User: The target is an HD domain-containing protein from Catenibacterium, and the binder is a 71-residue minibinder.

Target sequence: MLLMNLFSGHRIDPLHINEDEIYLEDIAHALSLICRGNGHIKYFYSVAQHSLNCAKEAQSRGYSKHVVLSCLFHDASEAYMSDLITPIKKQMKEYQIIEDQLLETIFQAFHIKLKSDEKTIWKEMDHLLLEAELKEMMPLEENRASVTLMSTPDLKEYYYRDIEEEFKVYALQLLEDL

Starting binder: MPRRRFSRRGRRARRRRGRRLLRLQSGGVDRMTPEEEDRAVDLLLDVLDSGSRSDRRALNDYLDEMRRKHR

Backbone model:
Amino acid sequence: MLLMNLFSGHRIDPLHINEDEIYLEDIAHALSLICRGNGHIKYFYSVAQHSLNCAKEAQSRGYSKHVVLSCLFHDASEAYMSDLITPIKKQMKEYQIIEDQLLETIFQAFHIKLKSDEKTIWKEMDHLLLEAELKEMMPLEENRASVTLMSTPDLKEYYYRDIEEEFKVYALQLLEDL
Amino acid sequence: MPRRRFSRRGRRARRRRGRRLLRLQSGGVDRMTPEEEDRAVDLLLDVLDSGSRSDRRALNDYLDEMRRKHR
Repeated sequence: MLLMNLFSGHRIDPLHINEDEIYLEDIAHALSLICRGNGHIKYFYSVAQHSLNCAKEAQSRGYSKHVVLSCLFHDASEAYMSDLITPIKKQMKEYQIIEDQLLETIFQAFHIKLKSDEKTIWKEMDHLLLEAELKEMMPLEENRASVTLMSTPDLKEYYYRDIEEEFKVYALQLLEDL
Repeated sequence: MPRRRFSRRGRRARRRRGRRLLRLQSGGVDRMTPEEEDRAVDLLLDVLDSGSRSDRRALNDYLDEMRRKHR
């Protein structure tokens, strides 16, 4: 058995993560230190910041707190498995199965319950924010078509701890009212 | 955002939710004494009410202290 050390000080088996081993502090910390775009963007922009922007767009569109939380946590498996770019991930069937199972476990841990007509909304928000992000921070992509958003995403560079703290507070406020 | 107001029954319910949220946030909570947990809940609820940097720092410093004390 190979164990993984987490920021919280816990050691876990990353292939068999239980609901009771998942903590917001580990997710927020790890995601705030993982750079989007496989590091090819112009400045540091974390998975945590991306997740906040997706969630805030869903919130601005008036979606339920369950949907907003699904947007916030849609990349949370990366806190345990790292981020793989899509063309490579599509060649790794077992990675995708493990990732899908872990994401389901994360949603269960935070009591995120999506109705059948809500299950794909976070993918739509992710797509919109990806387009805005590529236009803003990917070199030589300034001429990409603008997307229509209800929110104004915060795409500036911040110290990772500021985003880590914002992620935690935003999550807790949503979870309190869930 | 203004501070939320709660009745006596609402305050008890909010503290139960606060304990649940604290456990979702941090894995070290199960080693805390009831008094330590109550203080952590107080600090967490302050963060939820204000969102201020100073309240966030106070909660984080206390949780760090608890992790060191109970490791």

What is the site like?

Advisor: It is mostly helical. The target offers nonpolar side chains, including Phe110, Val169, Leu172 and Leu175, among acidic ones such as Glu25, Glu165 and Glu176. All structures and outcomes here are computed, with no binding measured.

User: Take the best design so far as the baseline each time. What do Arg17Asn, Leu24Val and Val47Ile do to the starting binder?

Advisor: They are expected to hurt. Binder Asn17 keeps the hydrogen bond to the backbone of target Glu176, Val24 still meets target Leu24 and Phe110, and Ile47 rests more fully against target Val169. These contacts don't explain the loss, and the start remains the baseline.

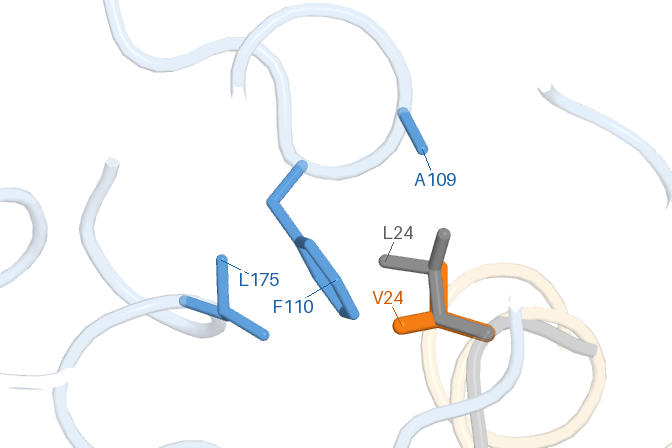
Leu24Val near target Ala109, Phe110 and Leu175, with the old side chain gray, the new one orange and target residues blue. Each close-up shows one of several predicted models, with close polar atoms joined by dashes; the text goes by what most predictions agree on, which may be fewer bonds.

User: What about Leu24Gln, Gly27Pro and Asn60Phe?

Advisor: This mutant is a predicted gain and becomes the baseline. Binder Gln24 keeps leucine's contacts and adds a hydrogen bond to the backbone of target Ala109. Pro27 trades a backbone hydrogen bond with target Glu25 for packing against target Ser8, His10 and Tyr23. Phe60 gives up a hydrogen bond to target Glu165 and lies across target Glu165, Lys168 and Val169. Broader packing may outweigh the lost bonds, though no single substitution can take the credit.

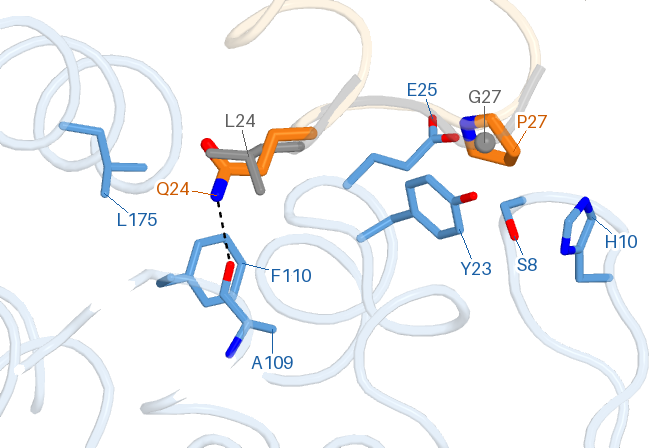
Leu24Gln and Gly27Pro with target Ser8, His10, Tyr23, Ala109 and Phe110.

User: How do Gln25Trp, Leu48Phe and Arg56Phe fare?

Advisor: They bring a large predicted loss. Binder Trp25 reaches target Leu24, Lys168 and Leu172. Phe48 loses leucine's contact with target Gln173, while Phe56 leaves target Glu165 for target Leu172 and Gln173. All the new rings meet target Leu172, so crowding is a possible cause.

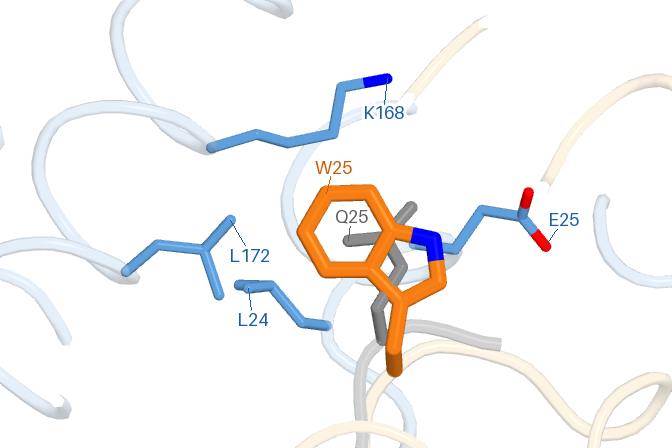
Gln25Trp with target Leu24, Glu25, Lys168 and Leu172.

User: And Gln25Val with Arg56Leu?

Advisor: The pair is expected to help, and both join the baseline. Binder Val25 loses glutamine's packing against target Glu25 but keeps their backbone hydrogen bond. Leu56 covers target Glu165 and Val169, as arginine does, and adds target Lys168. Leucine plausibly suits a surface made of valine and the hydrocarbon stems of charged side chains. Elsewhere, binder Leu44 settles against target Leu172.

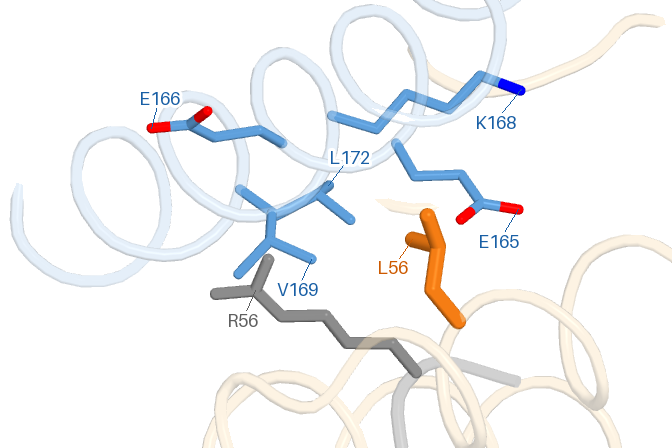
Arg56Leu with target Glu165, Lys168 and Val169.

User: What happens with Arg9Glu, Asp30Ala and Ser54Ala?

Advisor: The prediction is essentially unchanged, so the baseline stays. None of these binder positions holds a lasting contact with the target before or after, which probably explains their tolerance.

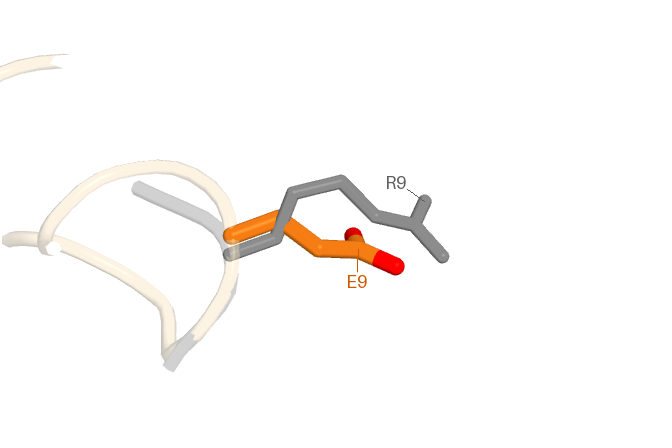
Arg9Glu, with no target residue near enough to draw.

User: What about Leu56Lys and Phe60Val?

Advisor: These are expected to hurt badly. Of leucine's partners, binder Lys56 retains only target Val169. Val60 touches target Glu165 and Lys168, whereas the baseline's ring spans target Glu25 and Lys168. Binder Leu21 and Leu48 also come away from target Leu172. Adding charge and removing bulk on the third helix may loosen the neighbouring packing.

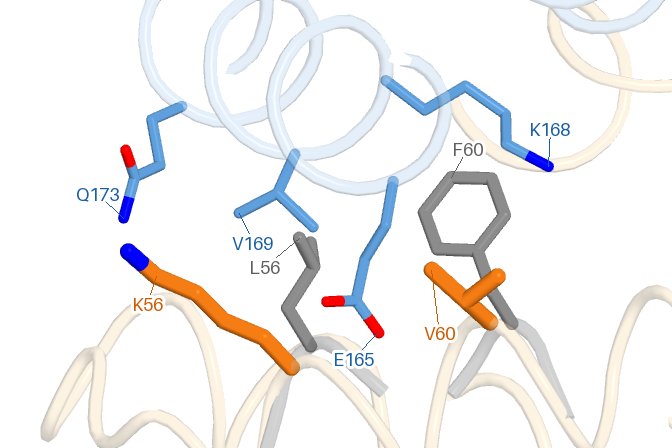
Leu56Lys and Phe60Val near target Glu165, Lys168 and Val169, with the old binder laid onto the new pose.

User: How do Leu21Trp, Leu48Arg and Leu56Tyr compare?

Advisor: A large loss is predicted. Binder Trp21 leaves target Leu172 and reaches target Phe110, His111 and Leu178. Arg48 adds hydrogen bonds to the target backbone at Leu172 and Glu176, and Tyr56 bonds to target Lys168. Meanwhile, binder Arg53 and Arg57 lose packing against target Asp162 and Glu165, respectively. The added bonds apparently cannot replace the fit of the leucines.

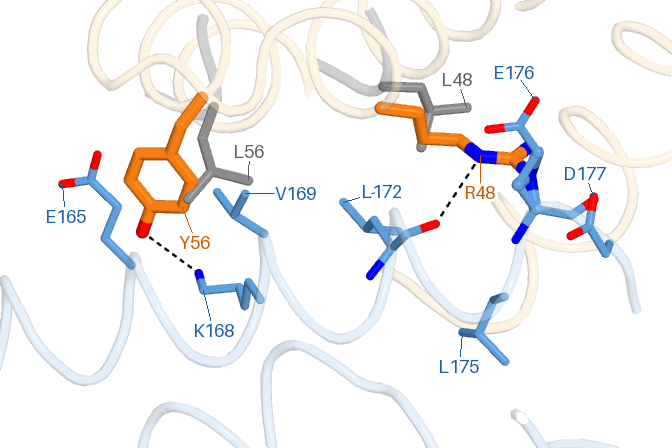
Leu48Arg and Leu56Tyr with target Lys168, Val169, Leu172 and Glu176.

User: And Gln24Met with Arg67Glu?

Advisor: Little change is expected, and neither is kept. Binder Met24 preserves the backbone hydrogen bond with target Leu24 and the contact with target Phe110. Glu67 loses arginine's salt bridge to target Glu25 and its hydrogen bond to the backbone of target Ser8, suggesting that those links are dispensable here.

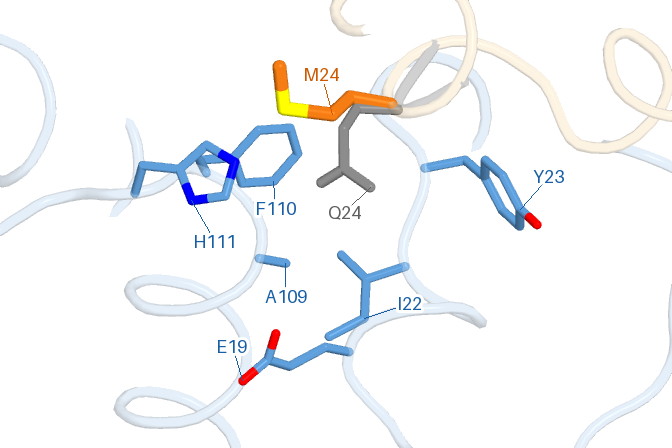
Gln24Met with target Tyr23, Ala109 and Phe110.

User: What do Arg17Lys and Arg31Lys do?

Advisor: This mutant is predicted to be about level with the baseline, which stays. Both substitutions conserve positive charge. Binder residue 17 only grazes target Glu176 either way, and residue 31 has no stable partner. Binder Arg4 loses its salt bridge to target Asp177 at no evident cost.

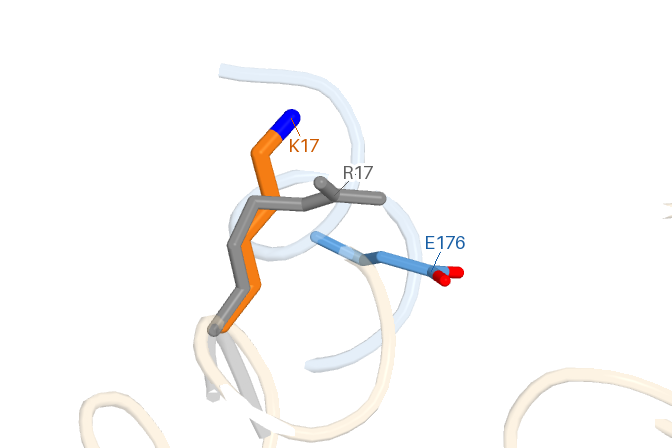
Arg17Lys beside target Glu176.

User: What about Ser26Trp and Phe60Lys?

Advisor: Together they give a steep predicted loss. Binder Ser26 hydrogen-bonds to target Glu25, while Trp26 merely brushes that residue and target Tyr23. Lys60 gives up the ring's packing against target Glu25 and Lys168 and finds no steady partner, despite the acidic surroundings. Either change could be responsible.

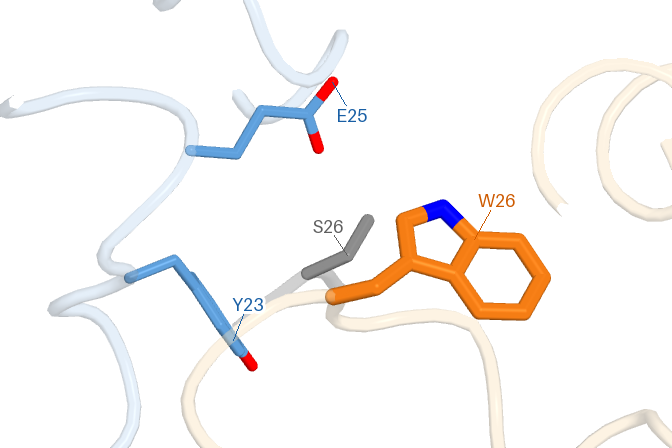
Ser26Trp with target Tyr23 and Glu25.

User: How about Arg17Ala, Leu56Gln and Arg67Glu?

Advisor: They are expected to hurt considerably. Binder Ala17 loses a marginal contact with target Glu176, and Glu67 again drops the links to target Ser8 and Glu25. Gln56 keeps target Val169 but loses target Glu165 and Lys168. Since an earlier mutant tolerates Arg67Glu, suspicion falls on the polar replacement for Leu56, though it is not isolated.

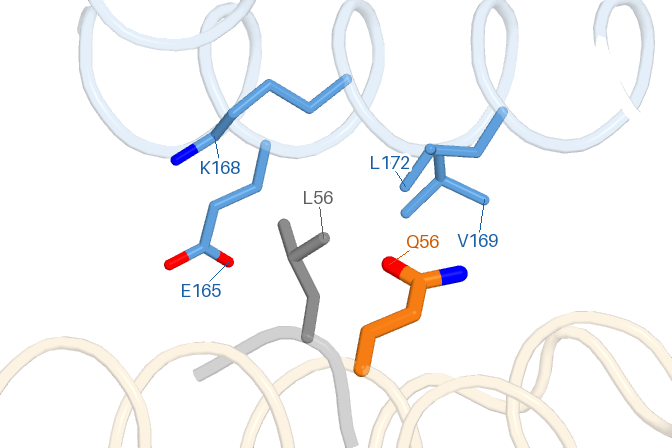
Leu56Gln with target Glu165, Lys168, Val169 and Leu172.

User: And Glu35Ala, Ser50Thr and Arg53Val?

Advisor: The predicted effect is neutral, leaving the baseline in place. Binder residue 35 stays out of contact, and Thr50 just skims target Gln173. Val53 still touches target Glu165 but cannot form arginine's salt bridges to target Asp162 and Glu165. Such bridges may add little because water competes for the charges.

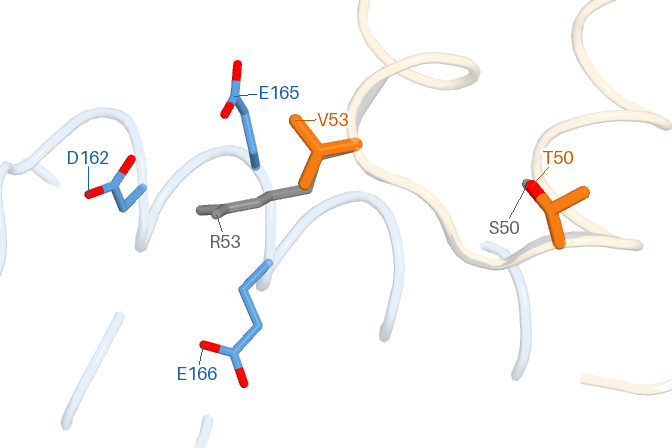
Arg53Val and Ser50Thr with target Asp162, Glu165 and Glu166.

User: What happens with Arg23Met, Val25Arg and Pro27Val?

Advisor: The predicted loss is large. Binder Met23 loses a faint contact with target Tyr23, and Val27 keeps proline's partners. Arg25 meets target Ala109 and Phe110 but lacks the backbone hydrogen bond with target Glu25. The bonds from binder Gln24 to target Leu24 and binder Ser26 to target Glu25 also vanish, suggesting that this whole stretch slips out of alignment.

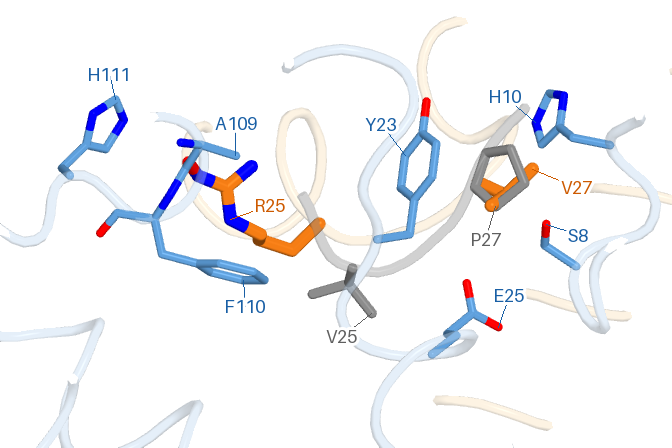
Val25Arg and Pro27Val with target Ser8, Tyr23, Glu25, Ala109 and Phe110.

User: What about Arg5Asp and Arg17Lys?

Advisor: Neither a gain nor a loss is expected, so the baseline holds. Binder residue 5 has no regular target partner with either charge, and Lys17 loses only a glancing contact with target Glu176. The bridge from binder Arg4 to target Asp177 again disappears without apparent harm.

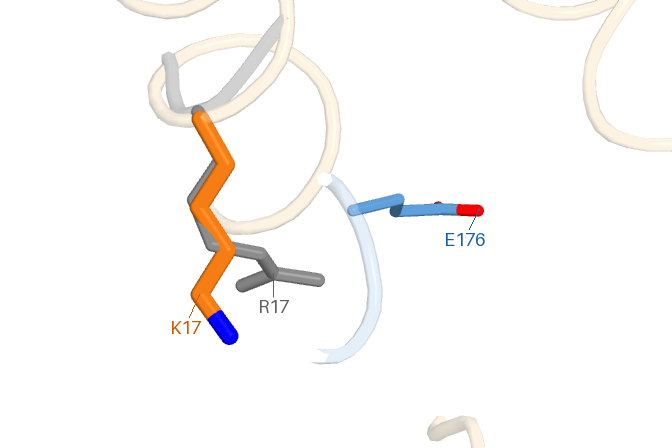
Arg17Lys near target Glu176.

User: How do Leu21Trp, Gly51Trp and Leu56Tyr fare?

Advisor: This mutant is expected to hurt a great deal. Binder Trp21 again leaves target Leu172, while Trp51 leans on target Gln173, which glycine scarcely reaches. Tyr56 bonds to target Lys168 but loses target Val169, and binder Leu48 loses its backbone hydrogen bond to target Gln173. The bulky rings may keep the helices from seating closely.

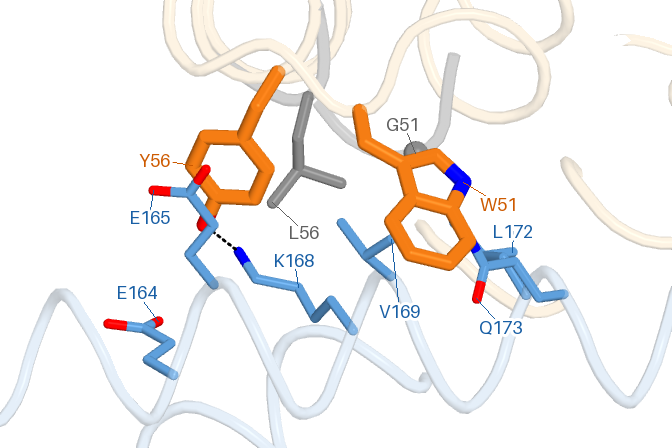
Leu56Tyr and Gly51Trp with target Glu165, Lys168, Val169 and Gln173.

User: And Arg4Val, Leu21Lys and Leu44Pro?

Advisor: They produce a heavy predicted loss. Binder Val4 forfeits the salt bridges to target Glu176 and Asp177. Lys21 exchanges packing against target Leu172 and Leu175 for a bond to the latter's backbone and contact with target Glu176. Pro44 also loses target Leu172 and, lacking a backbone amide hydrogen, may distort the second helix. These effects cannot be separated.

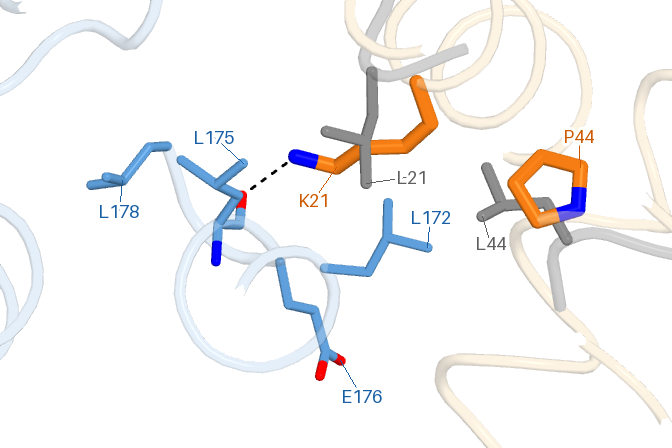
Leu21Lys and Leu44Pro with target Leu172, Leu175 and Glu176.

User: Which design comes out best overall?

Advisor: The one carrying Leu24Gln, Gln25Val, Gly27Pro, Arg56Leu and Asn60Phe. It is a large predicted gain over the start, with a confidently modelled interface.

Final binder: MPRRRFSRRGRRARRRRGRRLLRQVSPGVDRMTPEEEDRAVDLLLDVLDSGSRSDLRALFDYLDEMRRKHR

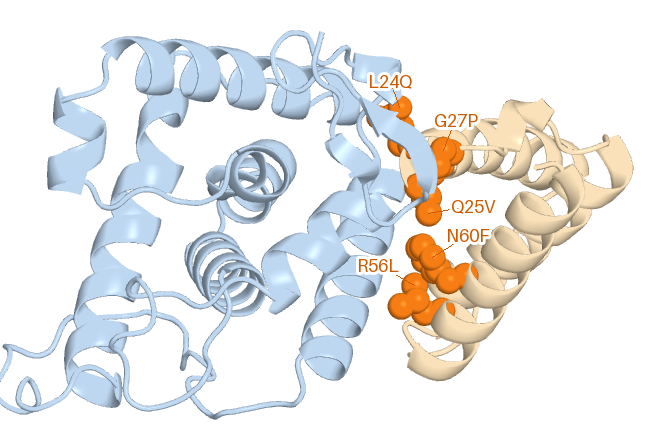
The final complex, with the target pale blue, the binder pale orange and side chains that differ from the start as orange spheres.

User: What does this target want from a binder?

Advisor: The predictions favor nonpolar packing of moderate bulk, although substitutions come in groups and individual roles are inferred. Binder Leu21, Leu44 and Leu48 gather around target Leu172, binder Leu56 covers target Glu165, Lys168 and Val169, and binder Phe60 lays its ring against target Glu25 and Lys168.

They also favor backbone pairing of binder residues 24 and 25 with target Leu24 and Glu25. On the binder, that goes with glutamine or methionine at 24, compact valine at 25, a hydrogen-bonding serine at 26, and proline at 27 against target Ser8 and Tyr23.

The salt bridges of binder Arg53 and Arg67 appear replaceable. What the predictions disfavor in the binder is charged or large aromatic residues at 21, 25, 48 and 56, glutamine at 56, loss of the ring at 60, and proline within the second helix.